The target is a DUF7344 domain-containing protein from Halobacteriales.

Target sequence (residues named without a prefix): MAEGGRGNESPREESLSTDEILEILSNYQRRGVIKHLRDAPGQVHSIDEIINYIKELEQKRYGESPGEDHLLSVLVHVHGPKLEDGGLVDYDIPNREIHYYPNAKVERLLTKIEATVEEFEEE

Starting antibody Fv (heavy chain H: and light chain L:, each numbered sequentially): VH: QVQLQESGPGLVKPSQTLSLTCTVSGYWKISRGAWNWIRQHPGKGLEWIGYIRPYGRTNYNPSLKSRVTISRDTSKNQFSLKLSSVTAADTAVYYCARDGLIGMYWGQGTLVTVSS VL: DVVMTQSPLSLPVTLGQPASISCRSSQSLAYSSSLNLLEWFQQRPGQSPRLLIYGGSYRASGVPDRFSGSGSGTDFTLKISRVEAEDVGVYYCYQYGKSPRTFGQGTKLEIK

The predicted pose of the binder on its target:
């Protein structure tokens, strides 16, 4: 029997309001981070892995990237807290880990946003 | 406004189990984030007891691990501390606290005295 | 366990003068060149601790800019540029880079 896995103690999906979901998805770096977490194998990822992914996203979008210390600052002060408050990630700082907790509504909306944004860019 | 409020008996007899509950009101949900118990002995410093994270993952101070259980009730937005086999050395102000990337937010604290 | 050592343990300060509190850890708390897994708390008489500094050097929301944190690795400093009466209390450094999480002994700041 999974004590926290089924029934009333399982927080597998948080009830997020529409406004909360839109806030989470309002920034391209946060969308990229969630896409990476959704698509990569496993639920446990390193903070360095996330920073490297954002660096790649910046390089692809702008042809260059801010340094890793700047990206870490933005993660710590802006993106991380929003993802954490939304229940999508949990940070295990001593182990340098980010744990991903999928939210079905967030992932469904992300997929539609990605498809639409890609259409705009190909125009 | 977010508030963390500890509750439980202020007096516990030696060898019994100390049981405290932290009630979280306002914006934060107990099902997300890291939720800590910390204690402050009279006239002394602070000691981290442990935390609980999403999906029930816990981490306990090894010095207390054999006697500590931290659990949560997401329907009531509460998490709890049980400390078994208490002695006078467990007399302290007990705090609950929420942890995050941009620092720790503390509850109000509750004094627990272990005495015959 | 990571030992956190504060100096001084008692700090009498004249109102309006600067104050400085040292915290040393027995192991490095550096995560990066700009992020250290160390926080500073203020505990006023009769109150619970309050976050002042996170990440070693970042001031928490609502904290006056006369408070600043600096240092890296194993050596950290909390400074108050001009001490006010409301700053009386005990100041703690705290590390969360290694388990178990540990606190310094506290520095009691008093107006002399």
């Amino acid at each position: 029997m999974a004590e926290g896995g089924r029934g009333n103690e399982s927080p597998r999906e948080e009830s997020l309001s529409t406004d909360e979901i839109l806030e989470i998805l309002s920034n391209y770096q946060r969308r990229g981070v969630i896409k990476h977490l959704r698509d990569a194998p496993g639920q446990v990822h390193s903070i360095d892995e996330i920073i490297n992914y954002i660096k790649e996203l910046e390089q692809k979008r702008y042809g260059e990237s801010p340094g890793e210390d700047h990206l870490l600052s933005v993660l710590v002060h802006v993106h991380g807290p929003k993802l954490e408050d939304g229940g999508l990630v949990d940070y295990d700082i001593p182990n340098r880990e980010i744990h991903y907790y999928p939210n079905a509504k967030v992932e469904r909306l992300l997929t539609k946003i990605e498809a639409t944004v890609e259409e705009f860019e190909e125009e | 406004q977010v508030q963390l409020q500890e509750s439980g008996p202020g007096l516990v007899k030696p060898s019994q189990t100390l049981s405290l509950t932290c009630t979280v009101s306002g914006y934060w949900k107990i099902s997300r984030g890291a939720w800590n118990w910390i204690r402050q002995h009279p006239g002394k410093g602070l000691e981290w007891i442990g935390y609980i994270r999403p999906y029930g993952r816990t981490n306990y101070n090894p010095s207390l691990k054999s006697r500590v259980t931290i659990s949560r009730d997401t329907s009531k937005n509460q998490f709890s501390l049980k400390l078994s086999s208490v002695t006078a050395a467990d007399t302290a102000v007990y705090y609950c606290a929420r942890d995050g990337l941009i620092g720790m937010y503390w509850g109000q604290g509750t004094l627990v005295t272990v005495s015959s | 366990d990571v030992v956190m050592t504060q100096s001084p343990l008692s700090l009498p300060v004249t109102l309006g003068q600067p104050a400085s509190i040292s915290c040393r850890s027995s192991q490095s708390l550096a995560y990066s060149s700009s992020l250290n897994l160390l926080e500073w708390f203020q505990q006023r008489p009769g109150q619970s601790p309050r976050l002042l500094i996170y990440g070693g050097s970042y001031r928490a929301s609502g904290v006056p800019d006369r408070f600043s944190g600096s240092g890296s690795g194993t050596d950290f400093t909390l400074k108050i540029s001009r001490v006010e009466a409301e700053d009386v209390g005990v100041y703690y450094c705290y590390q969360y880079g290694k388990s178990p999480r540990t606190f310094g002994q506290g520095t009691k700041l008093e107006i002399k």

All structures and binding effects described here are computed, and none has been measured.

## Variant 1: H:Y55K and L:S34D

Do H:Y55K and L:S34D together strengthen predicted binding?

Result: No, it gets much weaker. In the starting template, H:Y55 in CDR-H2 rests against Y101, and L:S34 in CDR-L1 grazes D69. The variant has no reliable pose, so its contacts are unknown. Losing an aromatic ring could hurt, as could placing a negative charge beside D69.

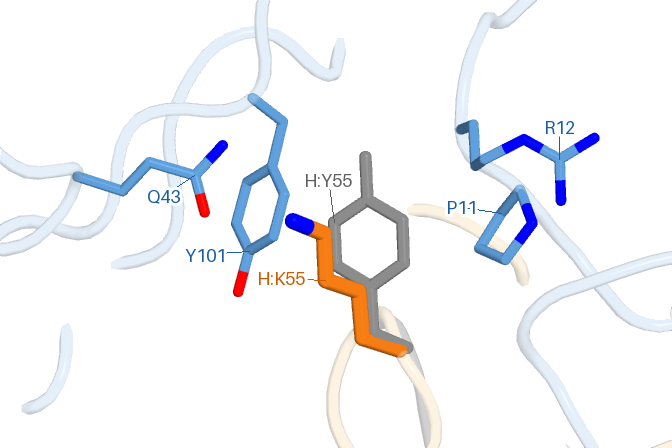
H:Y55K laid onto the template's pose near Q43 and Y101, with the old side chain gray, the new one orange and target residues blue. Each close-up shows one of several predicted models, with close polar atoms joined by dashes; the discussion ignores those that don't recur across predictions.

## Variant 2: H:R57H and L:L37V

With H:R57H and L:L37V, is the variant predicted to bind less well than the template?

Result: Yes, less well. H:R57 in CDR-H2 lightly touches D92 and H99, while L:L37 in CDR-L1 packs against I93. Again the pose is uncertain. Both replacements are shorter, and histidine gives up most of the positive charge near D92, so either could be responsible.

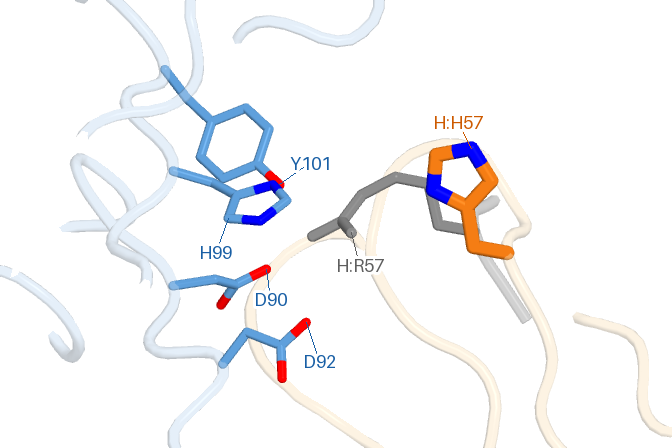
H:R57H near the target's D90, D92 and H99.

## Variant 3: H:G100R

What's the predicted effect of H:G100R on binding?

Result: Positive, and strongly so. Glycine at this CDR-H3 position only brushes E84, whereas arginine reaches D85 and forms a salt bridge. Supplying a positive charge to this acidic stretch of helix probably explains the gain. Nearby, the H:G33 backbone gains a hydrogen bond to D90, while H:R53 loses its salt bridge to that residue. This variant becomes the template.

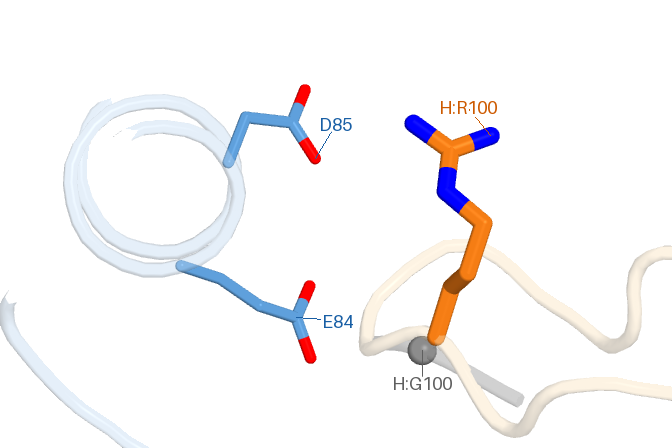
H:G100R beside the target's E84 and D85.

## Variant 4: H:Y55W and L:S33P

Do H:Y55W and L:S33P improve predicted binding?

Result: Yes, they strengthen it. H:Y55 lies against G7 in the current template, and the larger tryptophan lies against R6. In CDR-L1, proline trades the hydrogen bond from L:S33 to D69 for packing, and neighboring L:S34 now bonds to D69 through both backbone and side chain. Proline may steady the loop, though the credit cannot be divided. Both mutations carry forward.

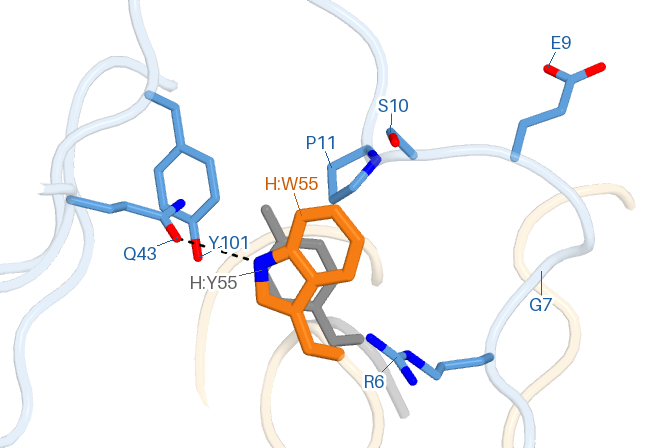
H:Y55W with target residues including R6, G7, Q43 and Y101.

## Variant 5: L:L37R

Is the L:L37R variant expected to bind less well than the template?

Result: Yes, far less well. L:L37 sits against I93 and P94, a nonpolar patch that suits leucine. With arginine, no dependable pose emerges. A long, charged side chain is probably hard to accommodate there, even on a target rich in acidic residues.

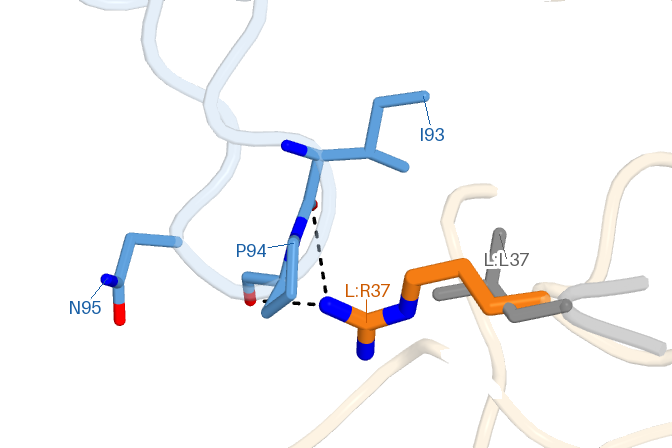
L:L37R near the target's I93, P94 and N95.

## Variant 6: H:L101G

How does H:L101G affect predicted binding?

Result: Negative. H:L101 in CDR-H3 nestles among V76, G80, P81, Y91 and I93. Glycine keeps the backbone hydrogen bond to E84 but loses all that packing, and L:L37 comes away from I93. A new salt bridge from H:R100 to E84 apparently cannot make up for the emptied hydrophobic pocket.

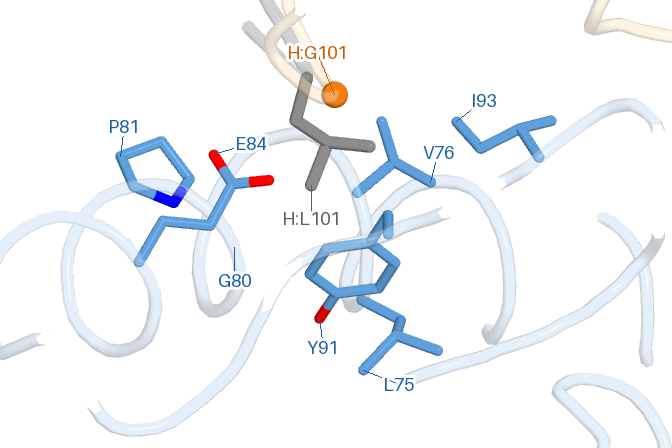
H:L101G among the target's V76, G80, P81, Y91 and I93.

## Variant 7: H:D99S and H:R100F

Do H:D99S and H:R100F strengthen binding in the model?

Result: No, it gets much weaker. H:99 scarcely touches E84 as either residue. Phenylalanine at H:100 leans on E84 but cannot replace the salt bridge to D85, and the pose shifts. Losing that charge pair is a plausible cause, given variant 3, although H:D99S may contribute.

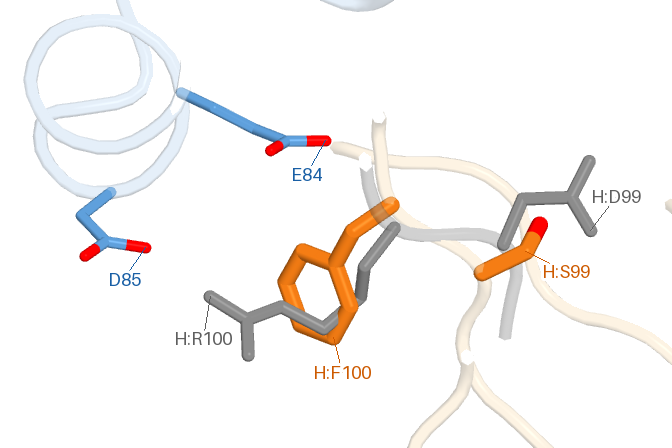
H:R100F and H:D99S near the target's E84 and D85.

## Variant 8: H:L101F

Does the H:L101F variant have weaker predicted binding than the template?

Result: Yes, much weaker. Phenylalanine retains leucine's partners, adds packing against E84 and gains a backbone hydrogen bond to Y91. These contacts do not explain the drop. One possibility is that the rigid ring fits the pocket only under strain.

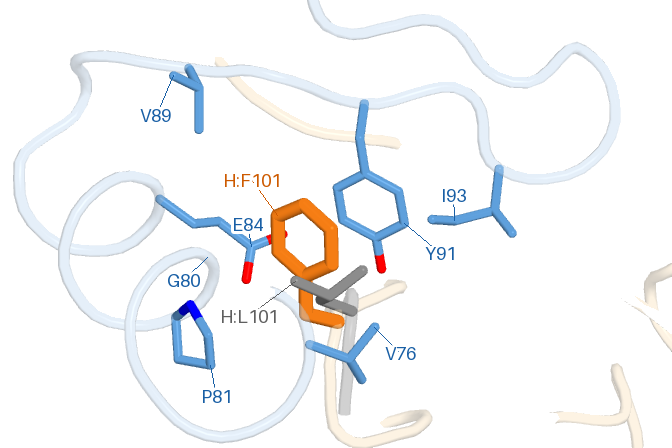
H:L101F among the target's V76, P81, E84, Y91 and I93.

## Variant 9: H:I52Y and H:L101Q

What's the expected effect of H:I52Y with H:L101Q on binding?

Result: Negative. H:52 in CDR-H2 makes no lasting target contact before or after. Glutamine at H:101 packs against G80, E84, Y91 and I93, but loses V76, P81 and the backbone bond to E84 as the pose moves. A polar amide probably suits this pocket poorly, though H:I52Y could also disturb its own loop.

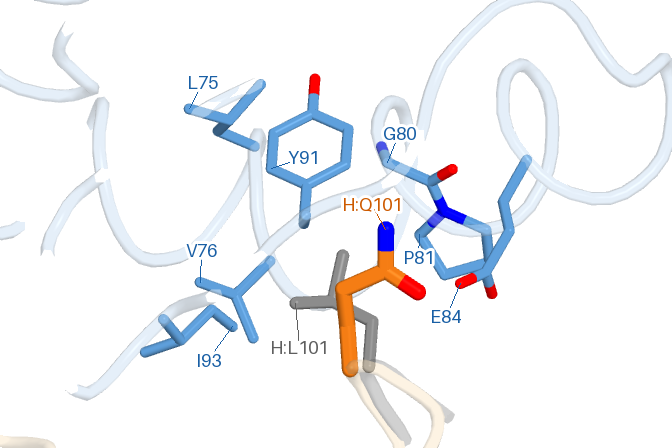
H:L101Q among the target's V76, P81, E84, Y91 and I93.

## Variant 10: H:Y27F

Does H:Y27F strengthen predicted binding?

Result: No, it stays about the same. Either ring at this CDR-H1 position lies against D85, suggesting that the tyrosine hydroxyl adds little. The template keeps tyrosine.

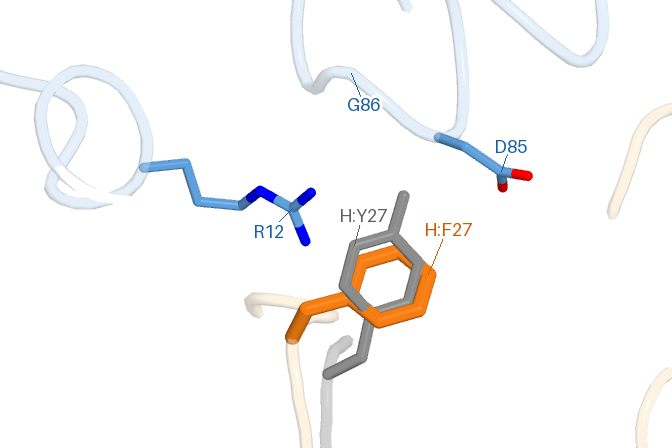
H:Y27F near the target's R12, D85 and G86.

## Variant 11: H:K29S

Is the H:K29S variant predicted to bind less well than the template?

Result: No, it binds better. Lysine at this CDR-H1 position only skims E14. With serine, the pose shifts and the backbone at H:29 hydrogen-bonds to E13. H:Y27 also settles against R12 and E13, forming a backbone-to-backbone bond with the latter. The smaller side chain seems to let the loop approach more closely. H:K29S joins the template.

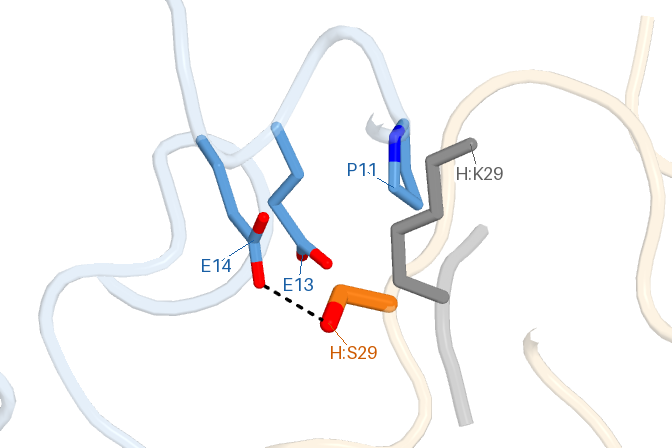
H:K29S beside the target's P11, E13 and E14.

## Variant 12: H:G33A and H:R53I

What do H:G33A and H:R53I do to modelled binding?

Result: Negative. In this template, H:R53 in CDR-H2 forms salt bridges with D90 and D92 and hydrogen-bonds to the Y91 backbone. Isoleucine can do neither and only grazes D92. Alanine at H:33 preserves the backbone bond to D90, but adjacent H:S31 and H:R32 lose hold of E14. The missing arginine is the likelier cause, though neither mutation is tested alone.

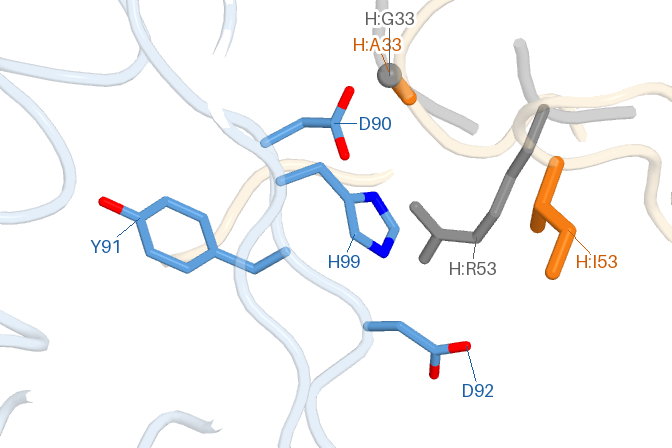
H:R53I and H:G33A near the target's D90, Y91 and D92.

## Variant 13: L:G97L

Is L:G97L expected to strengthen binding?

Result: No, predicted binding stays about the same. Leucine in CDR-L3 makes only the glancing contact with P94 that glycine does, so its bulk appears to find little to pack against. The template is unchanged.

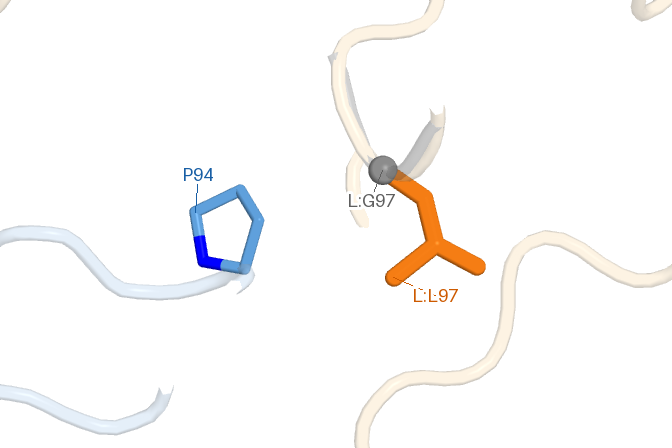
L:G97L near the target's P94.

## Variant 14: H:W28A and H:I102T

With H:W28A and H:I102T, is predicted binding worse than the template's?

Result: No, it is about as good. H:28 in CDR-H1 hardly meets E13 as tryptophan or alanine, and threonine at H:102 in CDR-H3 keeps isoleucine's contact with P81. Both sites seem to tolerate smaller residues, but neither mutation is retained.

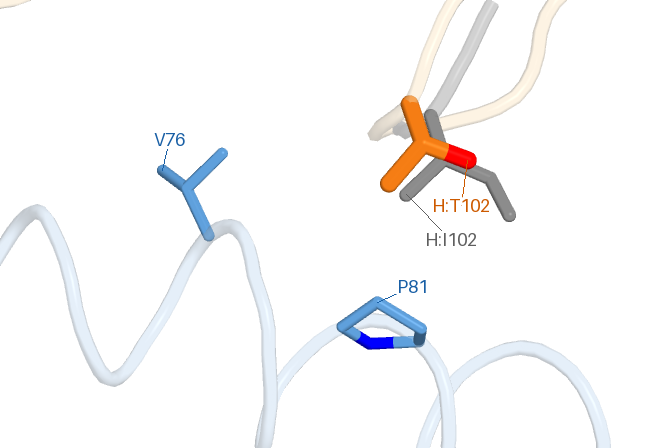
H:I102T beside the target's V76 and P81.

## Variant 15: L:Y54L

What's the computed effect of L:Y54L on binding?

Result: Neutral. This framework tyrosine packs against H77 and hydrogen-bonds to it, while leucine barely reaches it. Those contacts may be dispensable, or offset by new ones such as a hydrogen bond from H:R57 to H99. Tyrosine stays.

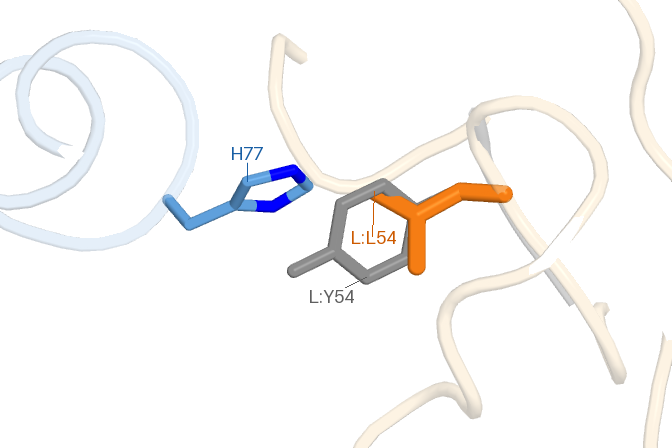
L:Y54L beside the target's H77.

## Variant 16: H:Y51R and H:P54S

Do H:Y51R and H:P54S in CDR-H2 strengthen predicted binding?

Result: No, it stays about the same. H:51 remains at the edge of D92, and serine at H:54 swaps proline's packing against Y101 for a hydrogen bond. H:R98 takes over from H:R53 in pairing with D90, so gains and losses may cancel. The template stands.

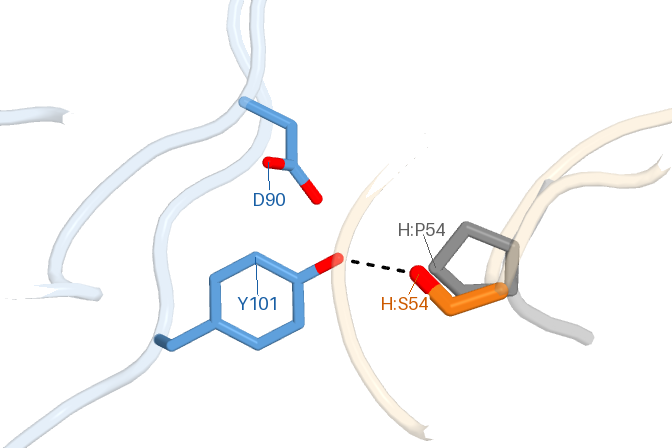
H:P54S near the target's D90 and Y101.

## What this target wants

The best design is variant 11, which combines H:G100R, H:Y55W, L:S33P and H:K29S. It has a confidently modelled interface and is predicted to bind far better than the starting antibody.

Final sequence: VH: QVQLQESGPGLVKPSQTLSLTCTVSGYWSISRGAWNWIRQHPGKGLEWIGYIRPWGRTNYNPSLKSRVTISRDTSKNQFSLKLSSVTAADTAVYYCARDRLIGMYWGQGTLVTVSS VL: DVVMTQSPLSLPVTLGQPASISCRSSQSLAYSPSLNLLEWFQQRPGQSPRLLIYGGSYRASGVPDRFSGSGSGTDFTLKISRVEAEDVGVYYCYQYGKSPRTFGQGTKLEIK

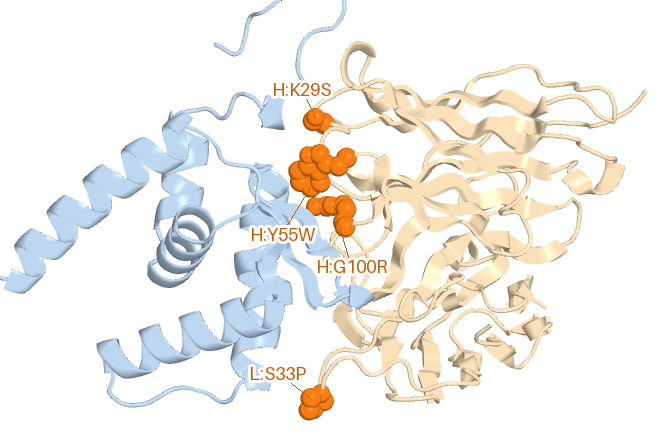
The whole final complex, with the target pale blue, the binder pale orange and side chains that differ from the start as orange spheres.

The predictions favor arginine where it can reach the target's acidic residues. The clearest case is H:R100 at D85. With less direct evidence, they also favor H:R53 at D90 and D92, and H:R57, which pairs with D92 and E97 in the final model.

On the nonpolar surfaces, they favor leucine: H:L101 in the pocket formed by V76, G80, P81, Y91 and I93, and L:L37 against I93 and P94. Around these, the preferred design has a small serine at H:29 near E13, and the jointly tested pair of H:W55, finally resting on Q43, and L:P33 beside D69. H:28, H:51, H:54, H:102, L:54 and L:97 tolerate the changes tried, and H:27 accepts either tyrosine or phenylalanine.

The predictions argue against putting arginine at L:37, emptying or overfilling the H:101 pocket, and replacing the arginines that face acidic residues with hydrophobic side chains.